Client: The target is a rhodanese domain-containing protein from Thermoleophilia.

Target sequence: MNPVRRAIQRVSTRVYTPSRELRGFTRVPQMPRLAIGALPVAEEADRLPSHGFTHVVNCRKSLQNVVSQDLWIEREVLGADRVAHADMWDHGRPQDPALWAPAAVFGAQALRDDPDAQVLVHCQQGRRRSVFVAYAILRQLGFGEDDAATAVLDARPRGHLVPAYRAGVEDWLAEVSPAAGRPLR

Starting minibinder: DLTKEEIIAIIAIIIVLYIDKIDDIMENADDDDDDDDDDDEGDIIPADELELLSDANKALMKLIEQ

This is the structural model for those sequences.
């Protein structure tokens, strides 16, 4: 194990309590195999399989993950091939799709290809980053814009589908799926 | 007294605590959110601070992943 990582684990365990008000997760009523949630702390992350989750999309910046150890525990519990990372600060400005889109594809593909897949999408509070990534997953599964927005906000009533984040998803979909109803080659 | 690794760990934790404070500000605005604003809503980290945070994240993650 990297000595810096070990030192962070030792120090953060003693002095760091993650800030989160909205604890836990909520399944999307219109797609219950998808859930949106706040940061699972160590014992909550250990229990993810007992809640039925097979996959995680972690929407927190890598430095946040290292300090709270969530990404490492999630990968250990579920397996590295069952955890995707959307490595983002929650700044409210347009997010580079290279940071989140592969994780949204991962979540949508799991739900599409495996009827037993249950995907948790989470960030710190389960209010902003995870909401828009879950929105992107639902859009890829065929939900219209309004239906996907309604679905994530039904799951997280105190959540917020940040306009810049939502617009970034729609721009991305227009670029990667313009051929879905477009002229054939 | 502190090892190099412990100093790096403390710096990383301070940065994350700063981000947690920003997250707390957003969450506390939730009940009073006047979201009929349509311009700067959700823009919480100043652009120059975001650049610094992104540089710090890159440098620290390089050390952690070695």
């Amino acid at each position: 194990m990297n000595p810096v990582r070990r030192a962070i684990q030792r120090v953060s365990t003693r002095v760091y309590t993650p800030s989160r008000e909205l604890r836990g997760f909520t399944r999307v009523p219109q797609m219950p195999r998808l859930a949106i949630g706040a940061l699972p702390v160590a014992e909550e992350a250990d229990r993810l399989p007992s809640h039925g989750f097979t996959h995680v999309v972690n929407c927190r910046k890598s430095l946040q993950n290292v300090v709270s150890q969530d990404l490492w525990i999630e990968r250990e519990v579920l397996g590295a091939d069952r955890v995707a990372h959307a490595d983002m600060w929650d700044h409210g400005r347009p997010q580079d799709p290279a940071l989140w889109a592969p994780a949204a594809v991962f979540g949508a593909q799991a739900l599409r290809d495996d009827p037993d897949a249950q995907v948790l999408v989470h960030c710190q509070q389960g209010r902003r980053r995870s909401v828009f990534v879950a929105y992107a997953i639902l859009r890829q599964l065929g939900f219209g814009e309004d239906d996907a927005a309604t679905a994530v906000l039904d799951a997280r009533p105190r959540g917020h589908l940040v306009p810049a984040y939502r617009a970034g998803v729609e721009d991305w979909l227009a670029e990667v799926s313009p051929a879905a109803g477009r002229p054939l080659r | 007294d502190l090892t190099k690794e412990e100093i790096i760990a403390i710096i990383a934790i301070i940065i994350v605590l700063y981000i947690d404070k920003i997250d707390d500000i957003m969450e506390n605005a939730d009940d009073d959110d006047d979201d009929d604003d349509d311009d700067d809503e959700g823009d919480i980290i100043p652009a120059d601070e975001l650049e610094l945070l992104s540089d710090a994240n890159k440098a620290l993650m390089k050390l952690i992943e070695q």

Consultant: Every structure and outcome here is a computed prediction, and none is a laboratory measurement.

Client: What does P46Y do in the first round?

Consultant: It is expected to reduce affinity, so the starting design remains the incumbent. The binder's loop proline only grazes target R93, and with tyrosine there is no reliable pose. Proline may matter for the loop's shape.

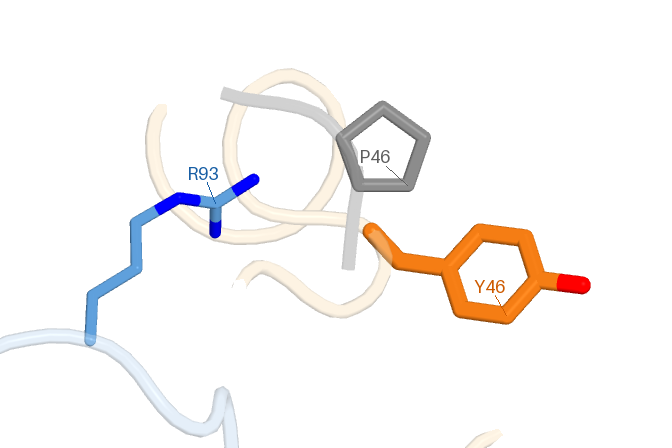
P46Y overlaid on the earlier pose near target R93, with the old side chain gray, the new one orange and the target residue blue. Here and below, any dashes link polar atoms that lie close in one sampled model; some don't hold up in repeat predictions, and the text doesn't count them.

Client: And M61F, in helix 2?

Consultant: That is a large predicted loss. Methionine rests against target S62, L63 and V66, whereas the phenylalanine variant cannot be placed with confidence. This patch may accommodate a flexible chain more easily than a rigid ring.

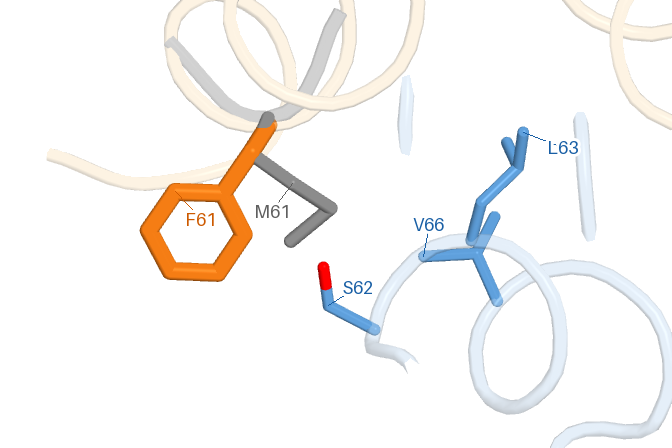
M61F beside target S62, L63 and V66.

Client: What about S54N, on the same helix?

Consultant: It is computed to be favorable and becomes the incumbent. Serine hardly reaches target W89, while the longer asparagine hydrogen-bonds to it. That bond plausibly outweighs the one lost between binder N57 and target S62.

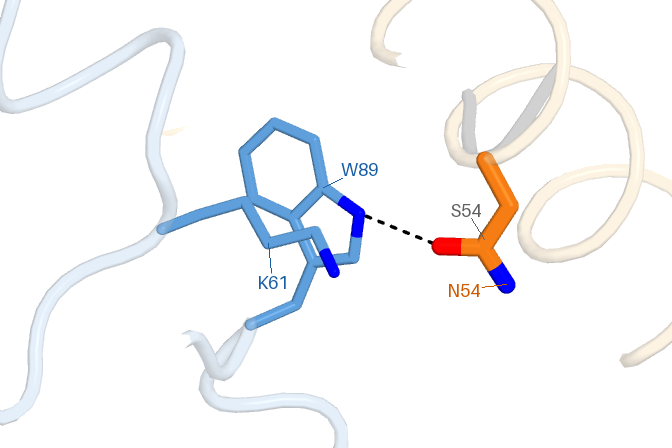
S54N with target K61 and W89.

Client: How does L53I fare next door?

Consultant: It is inferior by the score, so leucine stays. Both isomers lie against target W89, and binder D30 and N57 even gain polar links to target R127 and S62, respectively. The contacts do not explain the decline.

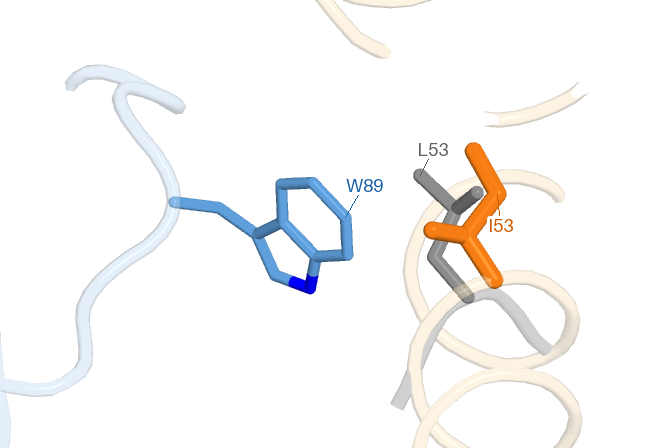
L53I beside target W89.

Client: What happens with N57E?

Consultant: Predicted affinity is about unchanged, and N57 is retained. Either helix 2 residue touches target K61 and W89 and hydrogen-bonds to the backbone of target L63. Glutamate adds packing on that leucine but sits near the target's acidic D87, so repulsion may cancel the benefit.

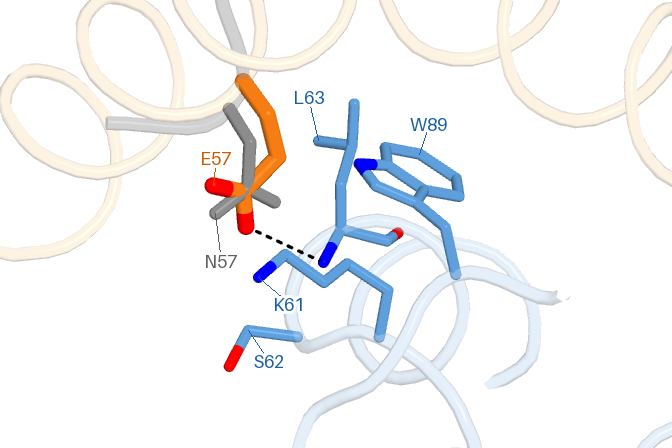
N57E among target K61, S62, L63 and W89.

Client: And N54W?

Consultant: It is expected to reduce affinity sharply. The asparagine that hydrogen-bonds to target W89 is gone, and no dependable pose emerges. Serine seems too short here and tryptophan too bulky, so N54 stays.

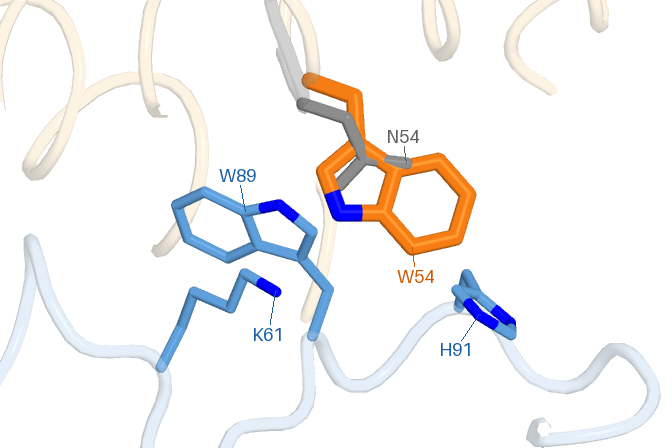
N54W with target K61, W89 and H91.

Client: What does L53F give?

Consultant: A predicted loss. The ring still meets target W89, but binder N57 loses its packing there, and binder V16 loses target Y16. Since isoleucine also falls short, leucine's particular shape may matter beyond its hydrophobicity.

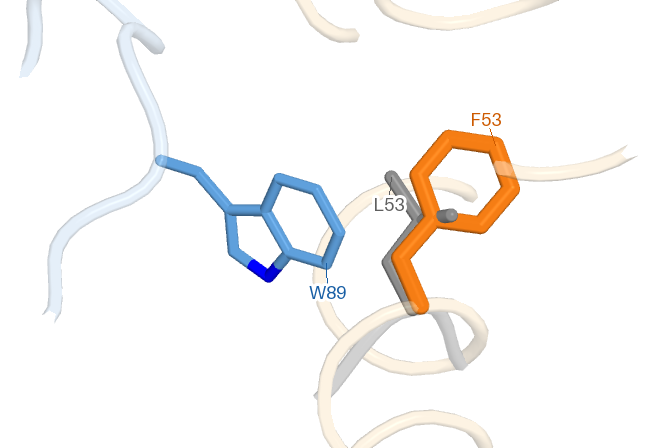
L53F beside target W89.

Client: How about I64V, near the end of helix 2?

Consultant: It is expected to enhance affinity and is carried forward. Valine gives up target I8 but keeps the packing against target R5 and V66 and the backbone hydrogen bond to target N2. Binder I13 now reaches target Y16 and binder L63 reaches target V4, although binder M61 loses target L63. The smaller side chain may let the helices settle better.

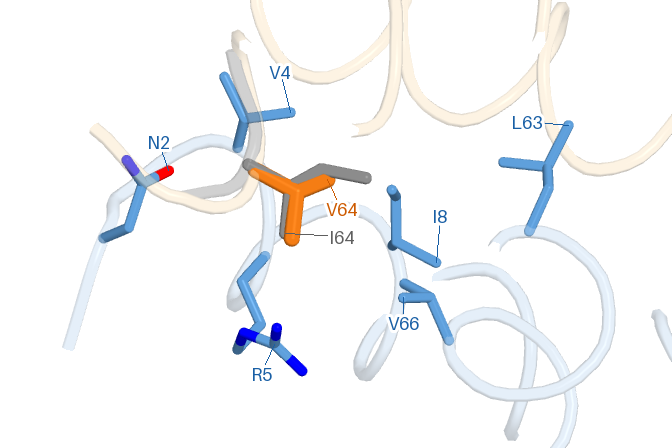
I64V among target N2, V4, R5, I8, L63 and V66.

Client: What comes of D23E, in helix 1?

Consultant: It is computed to be roughly neutral, leaving the incumbent in place. Aspartate sits near the like charge of target D90. Glutamate packs against that residue, hydrogen-bonds to target Q64 and forms a salt bridge with target R129. However, binder E27 now approaches target D90, perhaps offsetting these additions.

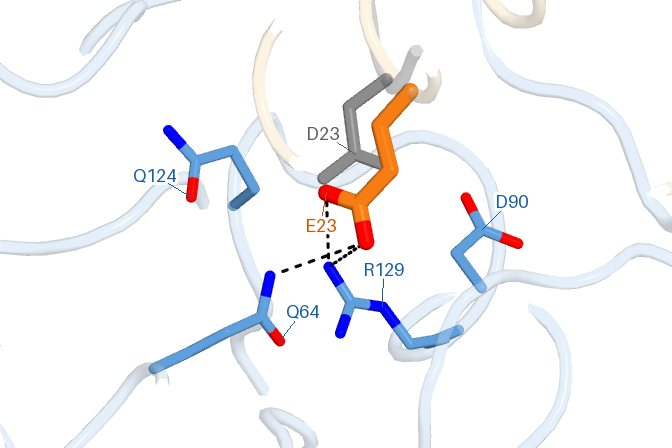
D23E with target Q64, D90, Q124 and R129.

Client: And A12Y, on that helix?

Consultant: It is far inferior by the score. Alanine just brushes target I8, L63 and V67, and the tyrosine variant has no trustworthy pose. There is probably too little room for a ring.

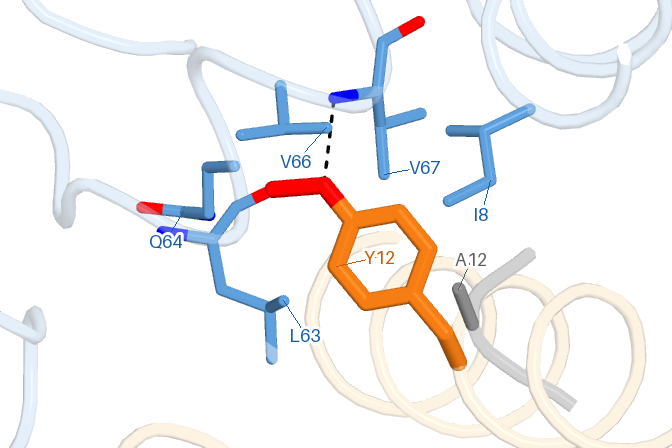
A12Y with target I8, L63, Q64, V66 and V67.

Client: What does I44H do in the loop?

Consultant: The prediction hardly moves, and isoleucine stays. It packs against target G92 and R93, while histidine only skims target H91 and G92. That packing therefore seems to contribute little.

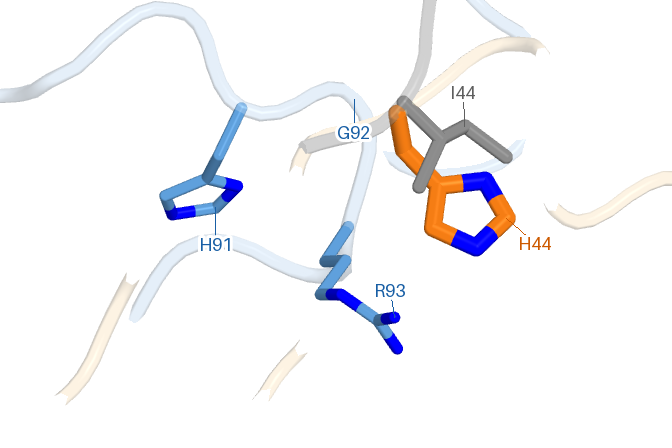
I44H near target H91, G92 and R93.

Client: How does E5K turn out, early in helix 1?

Consultant: It is computed to be strongly unfavorable. Both side chains touch target P3 and V4, but binder A9 loses target V11, binder I13 loses target Y16, and the loop's backbone bonds rearrange. A positive charge may be poorly suited to this arginine-rich target helix.

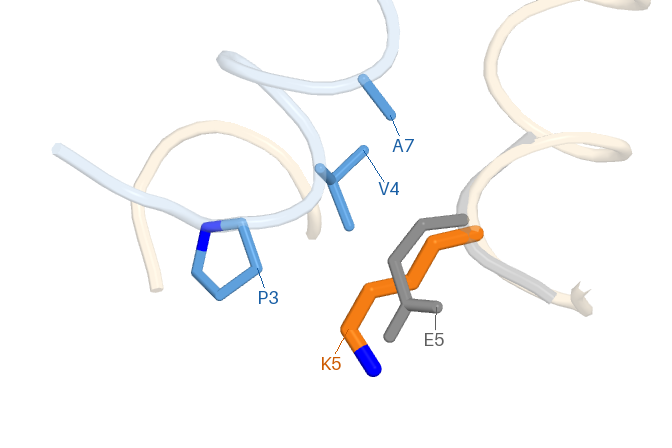
E5K beside target P3, V4 and A7.

Client: And E27M, farther along?

Consultant: This round brings a predicted gain and a new incumbent. Glutamate scarcely contacts target R127, whereas methionine nestles against target E21, L22, Q125 and R127. A flexible, uncharged chain probably fills this space without repelling target E21.

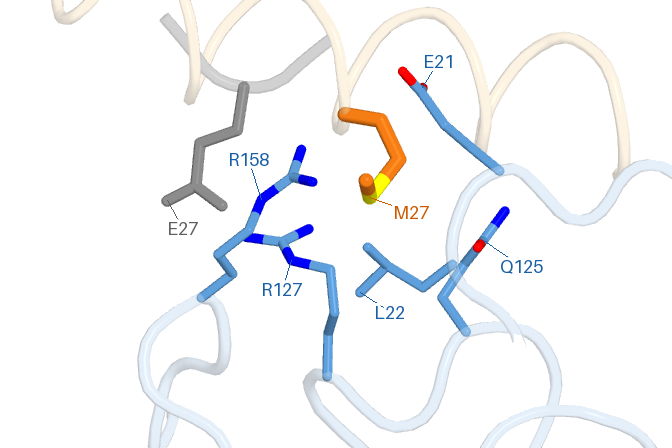
E27M with target E21, L22, Q125, R127 and R158, the old binder overlaid on the new pose.

Client: What about E5A?

Consultant: It is expected to reduce affinity, so E5 stays. Alanine still touches target P3 and V4, but binder A9 and I13 lose target V11 and Y16, as with lysine. Removing the charge hurts and reversing it hurts greatly, which suggests a preference for an acid.

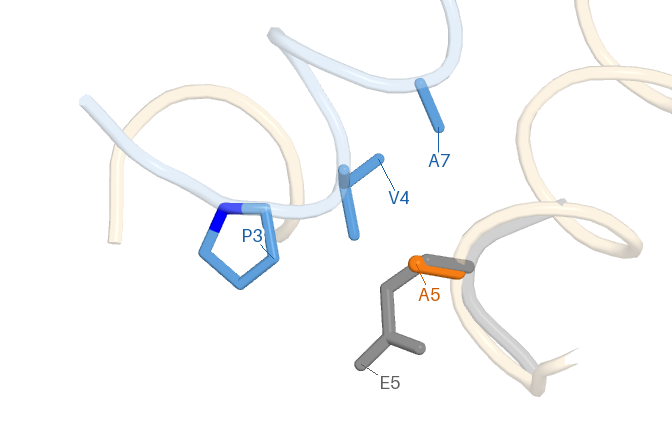
E5A beside target P3, V4 and A7.

Client: How does A12I compare with the incumbent?

Consultant: It is a large predicted loss. Isoleucine turns alanine's glancing contact with target L63 into packing, but binder I15 loses that same leucine, and binder A9 loses target V11. Together with the tyrosine result, this suggests that bulk here displaces helix 1.

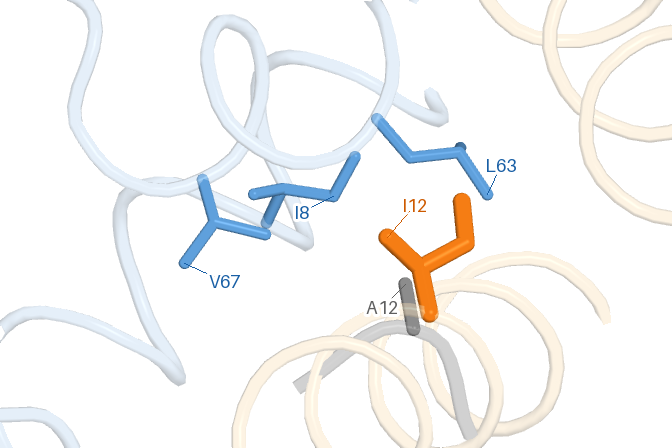
A12I with target I8, L63 and V67.

Client: What is the outcome for I44E+E49M+L60F+E65N?

Consultant: The combination is superior by the score and becomes the incumbent. In the loop, I44 had a backbone bond to target H91 and touched target R128; E44 lies against target G92 and forms a salt bridge with target R93. Binder I45 takes over the backbone bond.

In helix 2, position 49 has no lasting target contact before or after, and F60 packs against target L63 as leucine did. E65 only grazed target N2, while N65 hydrogen-bonds to target R5. The new polar contacts may help, but no single substitution can be credited.

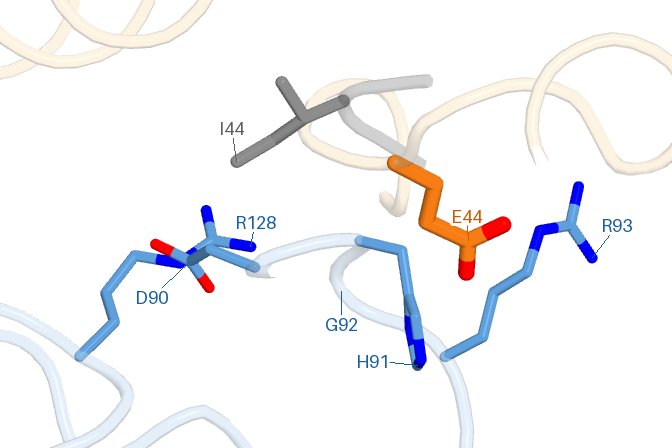
I44E with target D90, H91, G92, R93 and R128.

Client: And I45E, in the same loop?

Consultant: It is computed to be unfavorable and is dropped. Isoleucine rests on target H91, and its backbone hydrogen-bonds to target H91 and R93. Glutamate keeps no stable contact, so the hydrophobic side chain may be what holds this backbone in position.

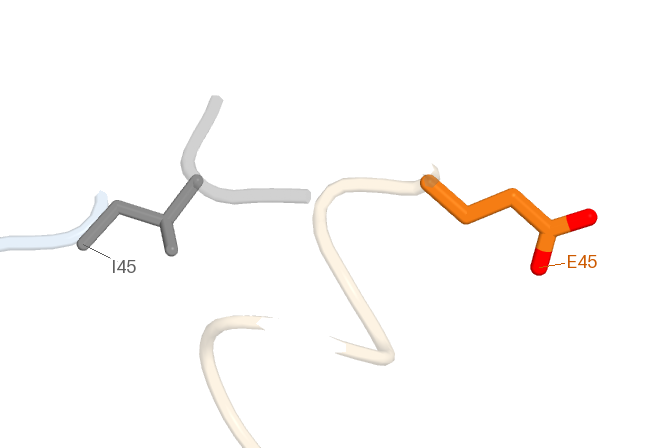
I45E, with the old binder overlaid on the new pose.

Client: Which design is best overall?

Consultant: The one carrying E27M+I44E+E49M+S54N+L60F+I64V+E65N. It is far superior to the start by the score, and its interface is predicted with confidence.

Final sequence: DLTKEEIIAIIAIIIVLYIDKIDDIMMNADDDDDDDDDDDEGDEIPADMLELLNDANKAFMKLVNQ

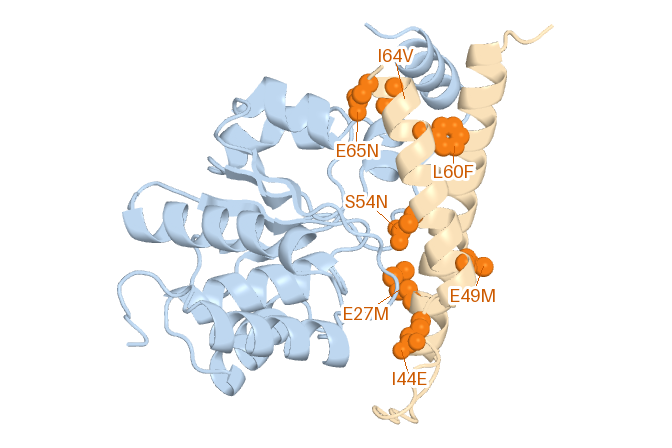
The final complex, with the target pale blue, the binder pale orange and side chains that differ from the start as orange spheres.

Client: What does this target want from a binder?

Consultant: The predictions favor closely fitted hydrophobic packing bordered by polar contacts. On binder helix 1, A9, I13, V16 and L17 cover the target surface around I8, V11, Y16 and V67. Binder D20 and D24 hydrogen-bond to target S19, while binder D30 and D31 pair with target R127 and R158. This helix does best with an acid at position 5, a small residue at 12 and flexible methionine at 27.

Around target W89, the predictions favor binder leucine at 53 and hydrogen-bonding asparagine at 54. Near target V66, they favor methionine at 61 and compact valine at 64. The binder's loop does best keeping I45 and P46, while the E44 salt bridge is supported only as part of a combination.

They argue against bulk at binder position 12, aromatic rings at 46, 53, 54 or 61, isoleucine at 53, losing the acid at 5 and adding one at 45. As D23E and A12I show, extra contacts at the substituted residue do not guarantee a predicted gain.